# Designing a minibinder for a halobacterial Hsp20 protein

The starting design is a 78-residue minibinder that lays its third strand alongside a strand of the target, an Hsp20/alpha crystallin family protein from Halobacteria. Every structure and binding outcome here is a computational estimate, with nothing measured.

Target sequence: MPSATHTTTQFPTRAVHDRSTGRLTVVVDALPAPVDDITVTASSTRVYLRIEQEDTTFERVVSPPVRLEEFTDDREAVYNNGVLTVTVGTERRYGH

Starting design: MSEFEKKLEEKLKKLMKKAEKIIEKGKEQGEEVKGVEVRFGFDKETNEVIVIVRLEIVDKNTGKPKYVLLNVTLPVEQ

This is the structural model for those sequences.
Amino acid sequence: MPSATHTTTQFPTRAVHDRSTGRLTVVVDALPAPVDDITVTASSTRVYLRIEQEDTTFERVVSPPVRLEEFTDDREAVYNNGVLTVTVGTERRYGH
Amino acid sequence: MSEFEKKLEEKLKKLMKKAEKIIEKGKEQGEEVKGVEVRFGFDKETNEVIVIVRLEIVDKNTGKPKYVLLNVTLPVEQ
Repeated sequence: MPSATHTTTQFPTRAVHDRSTGRLTVVVDALPAPVDDITVTASSTRVYLRIEQEDTTFERVVSPPVRLEEFTDDREAVYNNGVLTVTVGTERRYGH
Repeated sequence: MSEFEKKLEEKLKKLMKKAEKIIEKGKEQGEEVKGVEVRFGFDKETNEVIVIVRLEIVDKNTGKPKYVLLNVTLPVEQ
């Protein structure tokens, strides 16, 4: 393995929506980013991911996977061993 | 207190309760909270105030850290 490799632009990302529990899980392989370079926020309409790099920035926006659903306040991200795992609840948006 | 401030306070209270539960669960699993950081921000695209709480949690047996990030967002309406 080359020790001098400067890979600055690729952070593999996968998303899984569990409809039985109403949860979206987004997993990002963010190694070797230090946690201080990572921003994760969630609102009712999006999950926002940002990872700062030496000379570029990785950004991703994830919208609710089902139309007429939104994200809940049940939100959490864990960064462990270079893997960022974002879990957010989903629920159906009600009109009257 | 304004309606915005009341709503933000309610969201922050829920956030801190969630953080407390994570900390207590971690103790049962051999983890310790090493640090807590609070950051404030504003998202101009969504016009929202953002509060982020980051927990630095270490495994007592390995000393390896993990981080838990929690957030609340609240739209500023005008």

Binder Tyr67 and Leu69 form backbone hydrogen bonds with target Tyr79 and Ala77. The binder's first helix reaches target Asp73 and Asp74, while its first two strands meet target Val35, Asp36, Thr41 and Arg46. Each candidate mutates the best design so far and is compared with it.

## 1. K18R+L69W

Binder Lys18, on the helix, forms a salt bridge with target Asp74, and Leu69, on the third strand, rests on target Ala77. Should K18R+L69W be avoided?

No, it boosts predicted binding, and both mutations carry forward. Arg18 adds a salt bridge to target Glu76. Trp69 keeps the backbone bond and spreads across target Val35, Ile38, Ala77, Tyr79 and Leu84. Better charge pairing or fuller hydrophobic coverage could explain the gain.

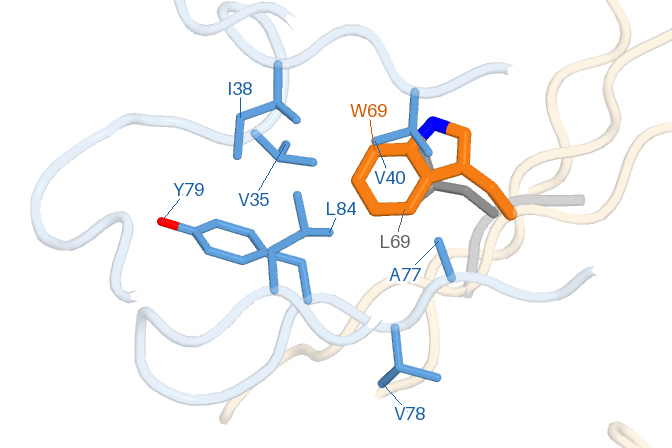
L69W, with the old side chain gray, the new one orange, and target residues including Val35, Ile38 and Tyr79 blue. Each close-up shows one of several predicted models, with close polar atoms joined by dashes; some don't hold up in repeat predictions, and the text doesn't count them.

## 2. L70N+N71D

On the binder's third strand, Leu70 lies against target Glu76, and Asn71 hydrogen-bonds to the backbone of target Ala42. Does L70N+N71D reduce binding?

Yes, the predicted drop is large. Asn70 bonds to the backbone of target Arg75 and Asp71 pairs with its charge, but the Ala42 bond and binder Arg18's salt bridges disappear. A charge in this partly enclosed spot may cost more than it returns.

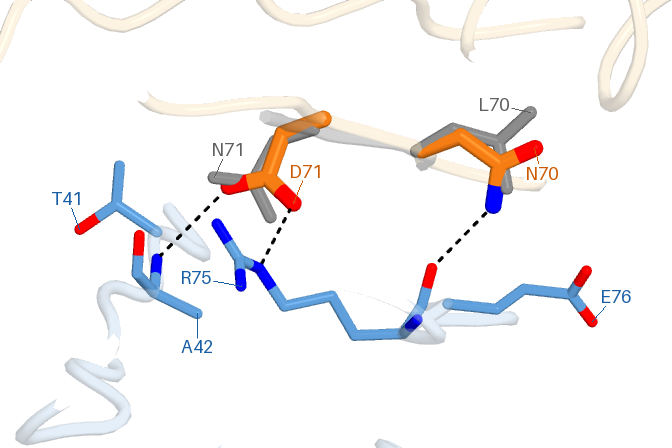
L70N+N71D near target Ala42, Arg75 and Glu76.

## 3. V72T

Binder Val72, next along the strand, only grazes target Arg75. Would you agree that V72T makes a better binder?

No, it is predicted to be about equal and is set aside. Threonine's hydroxyl bonds to target Asp73, but binder Arg18 loses its bridge to target Glu76, so the changes may cancel.

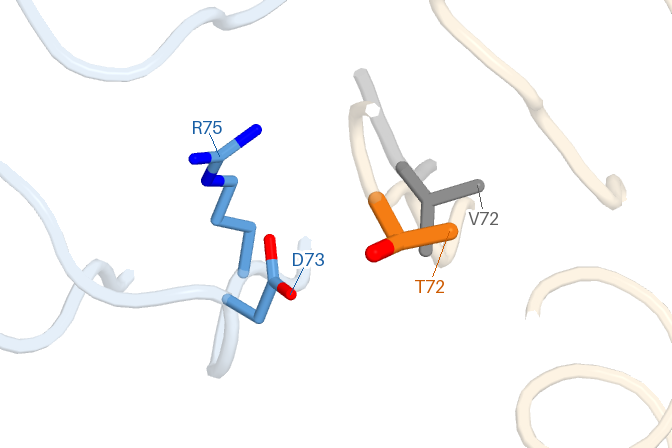
V72T beside target Asp73 and Arg75.

## 4. E45M+R54F+K66H

Binder loop residue Glu45 pairs with target Arg46. Arg54, on the second strand, meets target Val35 and Asp36, and Lys66, on the third, touches target Asn80. Does E45M+R54F+K66H bind less or more avidly?

About equally, in the prediction, so it is not kept. Met45 finds no lasting partner, while Phe54 and His66 still touch target Val35 and Asn80. The salt bridges given up seem dispensable here.

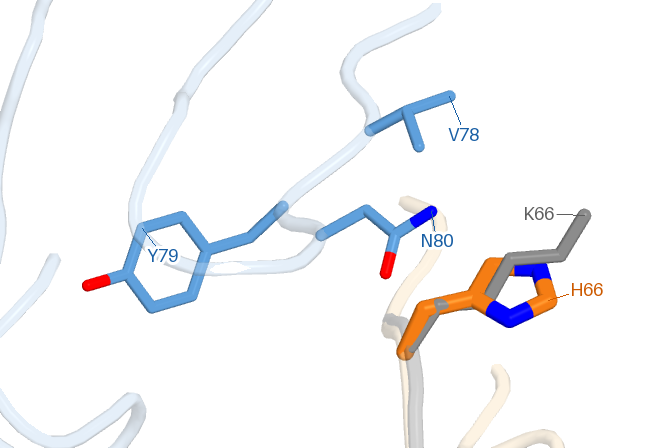
K66H near target Val78, Tyr79 and Asn80.

## 5. R18L+N71D

Binder Arg18 bridges target Asp74 and Glu76, and Asn71 bonds to the backbone of target Ala42. Should R18L+N71D be avoided?

Yes, computed binding falls sharply. Leu18 makes no stable contact, and Asp71 again trades the Ala42 bond for a salt bridge with target Arg75. Sharing N71D with candidate 2 makes aspartate the suspect, though it is never tested alone.

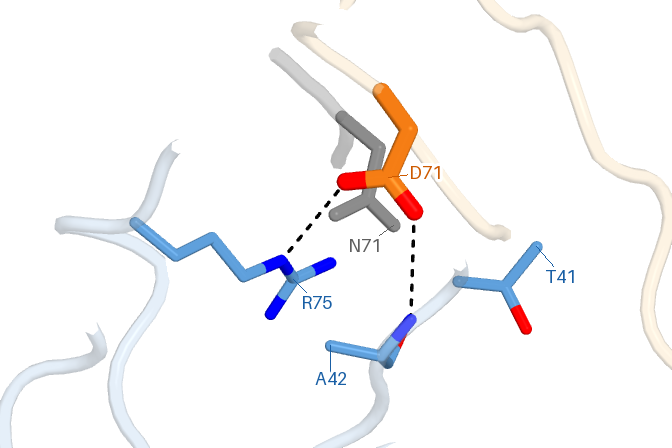
N71D among target Thr41, Ala42 and Arg75.

## 6. N71L

Binder Asn71 offers its polar amide to the backbone of target Ala42. Does N71L weaken binding?

No, predicted binding holds, and the best design so far stays. Leu71 nestles against target Thr41, Ala42 and Arg75 and forms a backbone bond with Arg75. These contacts probably offset the lost amide bond and some contacts lost nearby.

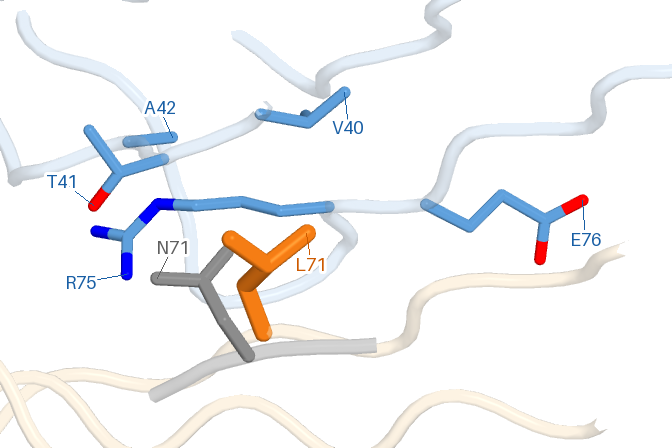
N71L near target Thr41, Ala42 and Arg75.

## 7. L70F+N71S

Binder Leu70 touches target Glu76, beside Asn71 and its bond to target Ala42. Is it fair to call L70F+N71S a better binder?

No, the two designs are modelled as about equal, and neither mutation is kept. Phe70 merely brushes target Arg75, while Ser71 hydrogen-bonds to it. Position 71 appears to accept quite different uncharged side chains.

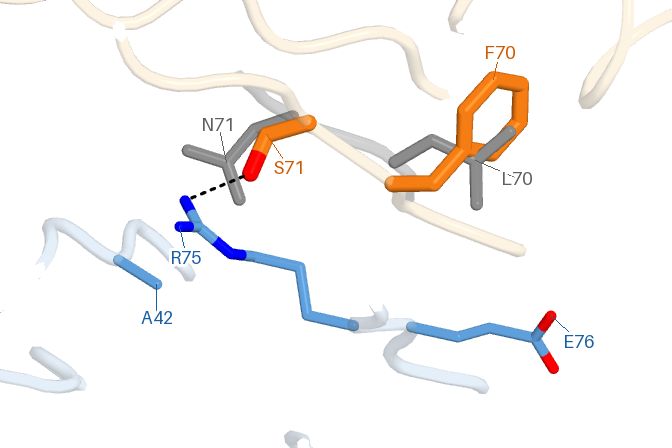
L70F+N71S near target Ala42, Arg75 and Glu76.

## 8. R54N+V68L

Binder Arg54 contacts target Val35 and Asp36, and Val68, on the third strand, leans on target Glu76. Does R54N+V68L bind less or more avidly?

Far less avidly, by prediction. Asn54 loses hold of the target, Leu68 only skims it, and binder Trp69 loses target Leu84. Candidate 4 managed without the Asp36 salt bridge, so looser packing is the likelier cause, from either mutation.

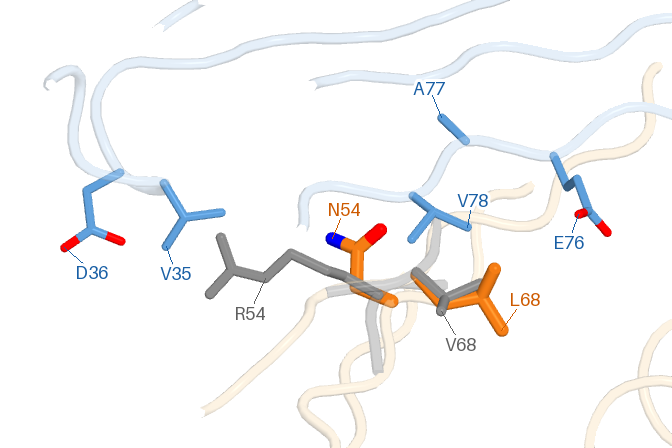
R54N+V68L near target Val35, Asp36 and Glu76.

## 9. R18T+D43E+I52V

Binder Arg18 pairs with target Asp74 and Glu76. Asp43, on the first strand, pairs with target Arg46, and Ile52, on the second, touches target Thr41. Should R18T+D43E+I52V be avoided?

Not necessarily; it is neutral in the model and is not adopted. Glu43 preserves its salt bridge, Val52 hardly reaches the target, and Thr18 makes no lasting contact. Arg18 therefore looks replaceable, which strengthens the case against Asp71 in candidate 5.

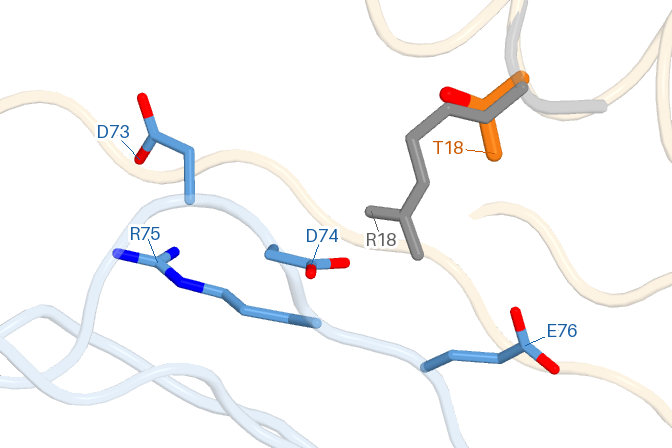
R18T near target Asp74, Arg75 and Glu76.

## 10. R18N+T46N+Y67Q

Binder Arg18 holds its salt bridges, loop residue Thr46 lightly brushes the target around Thr45, and third-strand Tyr67 lies on target Val35 and Tyr79. Does R18N+T46N+Y67Q reduce binding?

Yes, predicted binding is much worse. No reliable bound arrangement emerges, so new contacts cannot be read. Losing the aromatic ring at 67 is a plausible cause, but the other mutations may contribute.

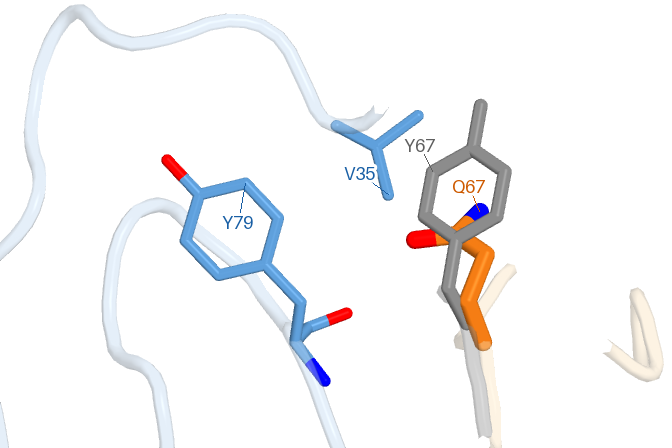
Y67Q with target Val35 and Tyr79.

## 11. W69M

Binder Trp69 covers the target's hydrophobic patch from Val35 to Leu84. Would you agree that W69M improves binding?

No, computed binding is about the same, and tryptophan stays. Met69 retains the backbone bond and contact with target Ala77, and binder Ile50 regains target Thr41. The broad ring coverage thus seems optional, a reason not to credit it alone for candidate 1.

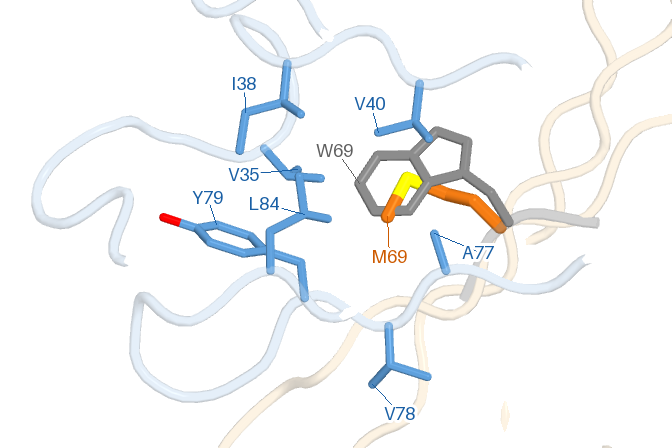
W69M near target Val35, Ile38, Ala77 and Tyr79.

## 12. V72P

Binder Val72 sits in the third strand, just within reach of target Arg75. Does V72P bind less or more avidly?

The prediction is much less avidly. Pro72 only grazes target Ala42 and Arg75, and binder Thr73 loses target Ser43. These contacts explain little, but proline lacks a backbone NH and restricts the chain, so it probably distorts the strand.

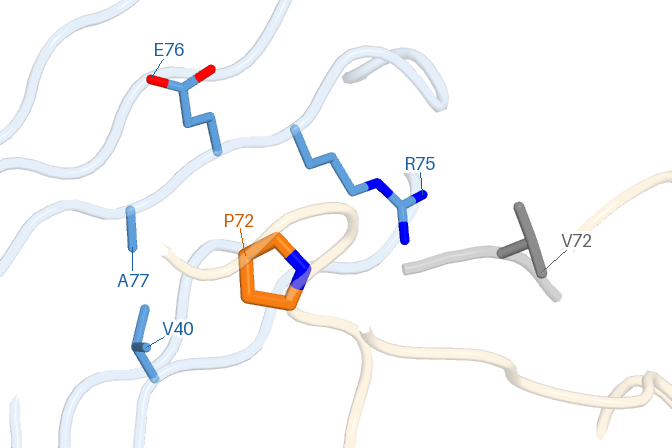
V72P near target Arg75 and Glu76, with the old binder laid onto the new pose.

## 13. T73S

Binder Thr73, further along the third strand, touches target Ser43 and hydrogen-bonds to target Arg75. Should T73S be avoided?

No, it raises predicted binding and becomes the best design so far. Ser73 keeps the Arg75 bond, while binder Asp43 engages target Ser43 and binder Lys11 settles against target Asp73. Removing a methyl group may ease the fit, although the same Asp43 contacts also appear in neutral candidates.

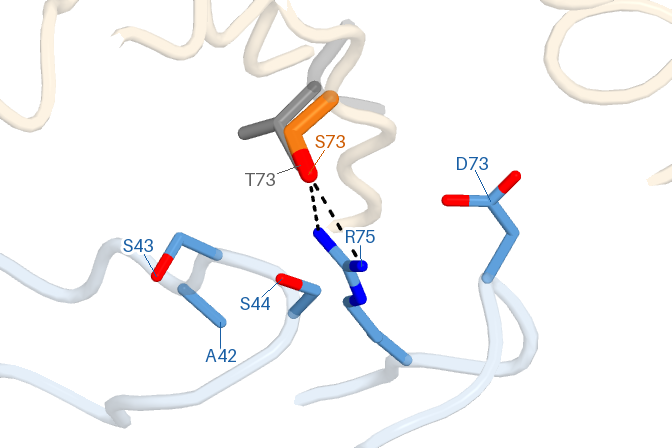
T73S near target Ser43, Asp73 and Arg75.

## 14. R18Y

Binder Arg18 bridges target Asp74 and Glu76 and bonds to the backbone of target Arg75. Does R18Y lower binding?

No, modelled binding holds, and arginine is retained. Tyr18 rests on target Glu76 and hydrogen-bonds to it. As candidate 9 suggests, this position need not be positively charged.

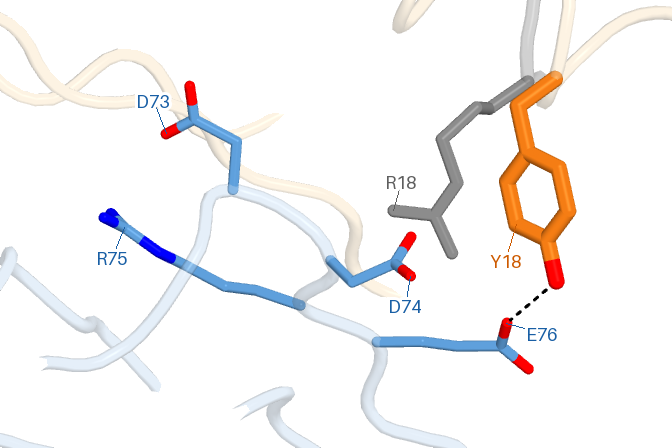
R18Y near target Asp74, Arg75 and Glu76.

## 15. K11R+K66R+Y67E

Binder Lys11, on the helix, pairs with target Asp73. Lys66 touches target Asn80, and Tyr67 lies on target Val35 and Tyr79. Is K11R+K66R+Y67E a better binder?

No, it is predicted to bind far worse. Both arginines preserve the old contacts. Glu67 keeps its backbone bond and touches target Val35, but no longer packs against Tyr79. With candidate 10, this suggests that the hydrophobic surface prefers a ring, though neither candidate isolates that change.

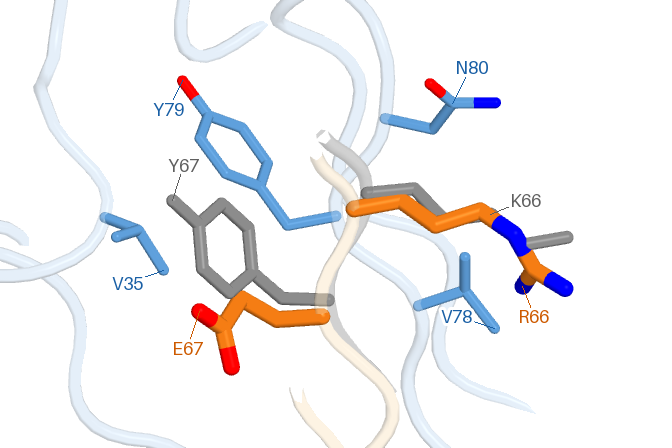
K66R+Y67E near target Val35, Tyr79 and Asn80.

## 16. I22Y+D43E+K66T

Binder Ile22, on the helix, scarcely reaches target Glu76. Asp43 engages target Ser43 and Arg46, and Lys66 touches target Asn80. Does I22Y+D43E+K66T bind less or more avidly?

About equally, as computed, so nothing carries forward. Tyr22 and Thr66 add hydrogen bonds to target Glu76 and Asn80, and Glu43 keeps its salt bridge. Losing its Ser43 hydrogen bond, along with binder Arg18's bridge to target Asp74, may offset those additions.

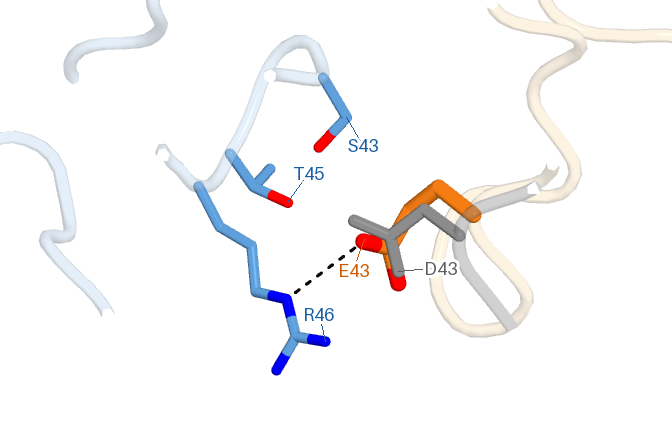
D43E beside target Ser43, Thr45 and Arg46.

## 17. T46S+N71L+V72T

Binder Thr46 touches target Thr45, Asn71 meets target Ala42 and Arg75, and Val72 rests on target Asp73. Should T46S+N71L+V72T be avoided?

No, predicted binding improves, and all three mutations carry forward. Ser46 keeps its contact, and Thr72 hydrogen-bonds to target Asp73. Leu71 fits among target Val40, Thr41, Ala42, Arg75 and Glu76, with a backbone bond to Arg75. N71L and V72T were each neutral earlier, so the gain may depend on their combination, on Ser46, or on the Ser73 now present.

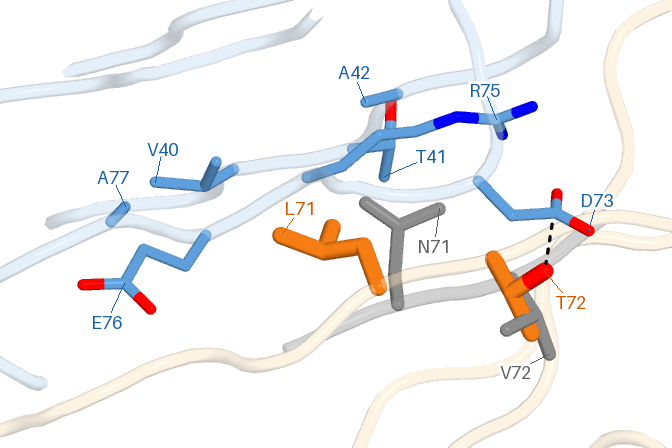
N71L+V72T near target Val40, Ala42, Asp73 and Arg75.

## 18. D43E+E48V

Binder Asp43 engages target Ser43 and Arg46. Glu48, on the second strand, hydrogen-bonds to the side chain and backbone of target Ser44. Does D43E+E48V reduce binding?

Yes, the computed loss is large. Val48 cannot make the Ser44 bonds, and binder residues 43 and 45 both lose their salt bridges to target Arg46. D43E was tolerated in candidates 9 and 16, so E48V is the likelier cause.

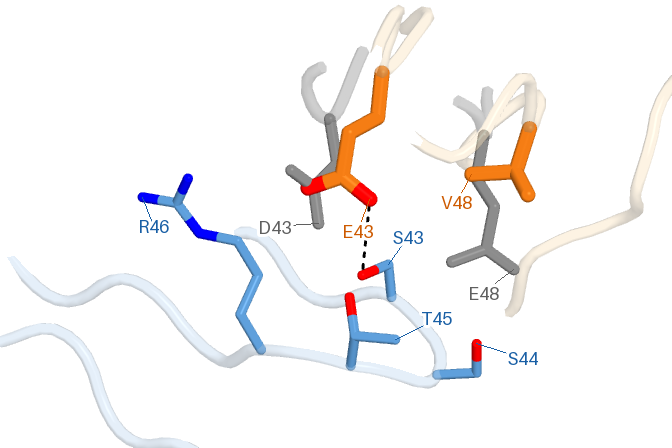
D43E+E48V near target Ser43, Ser44 and Arg46.

## 19. E48Q

Binder Glu48 meets target Ser44 with a negatively charged carboxylate. Would you agree that E48Q makes a better binder?

No, predicted binding is far worse, with no dependable bound arrangement. Glutamine is similar in size but uncharged, and replaces one acceptor oxygen with a donor group. This single mutation suggests that the carboxylate itself holds the target loop.

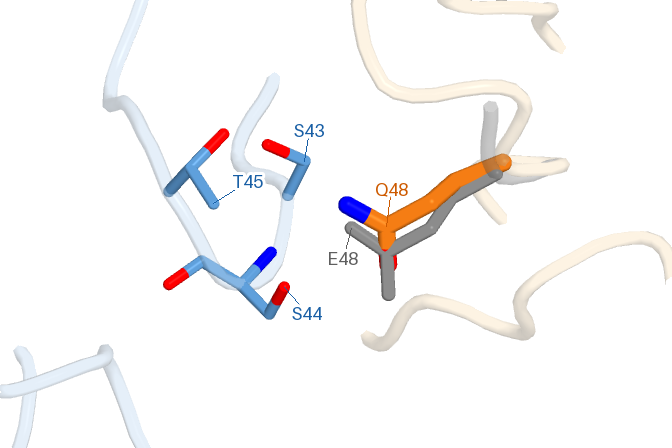
E48Q near target Ser43, Ser44 and Thr45, with the variant laid onto the earlier design's pose.

## What this target wants from a binder

Candidate 17 is the best overall. It carries K18R+T46S+L69W+N71L+V72T+T73S and is predicted to bind far better than the start, with a confidently modelled interface.

Final design: MSEFEKKLEEKLKKLMKRAEKIIEKGKEQGEEVKGVEVRFGFDKESNEVIVIVRLEIVDKNTGKPKYVWLLTSLPVEQ

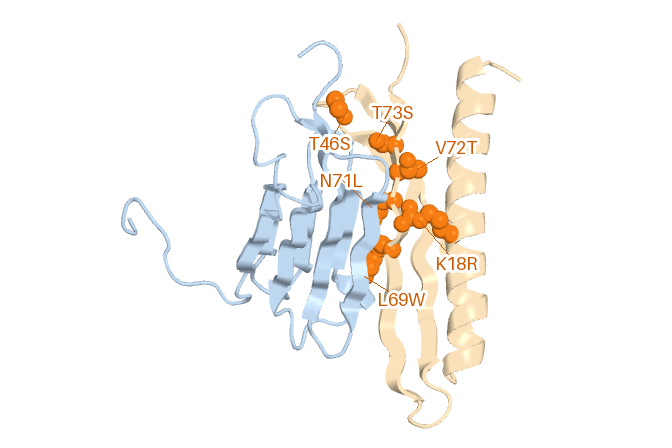
The final complex, with the target pale blue, the binder pale orange, and side chains that differ from the start as orange spheres.

The predictions favor a third strand whose residues 67, 69 and 71 pair through the backbone with target Tyr79, Ala77 and Arg75. They point to an aromatic ring at binder position 67, a large hydrophobic side chain at 69 and an uncharged one at 71. Leu71 does best alongside Ser46, Thr72 and Ser73, and serine beats threonine at 73.

At the target's Ser43 to Arg46 loop, they favor Glu48, supported by an acidic binder residue at 43. Binder Lys11 and Arg18 complement the target's acidic Asp73, Asp74 and Glu76, though positions 18 and 66 tolerate variety.

The clearest things to avoid, by prediction, are proline at 72 and losing the carboxylate at 48. Aspartate at 71, glutamine or glutamate at 67, and R54N+V68L also look unfavorable, although each of those mutations is seen only in combination.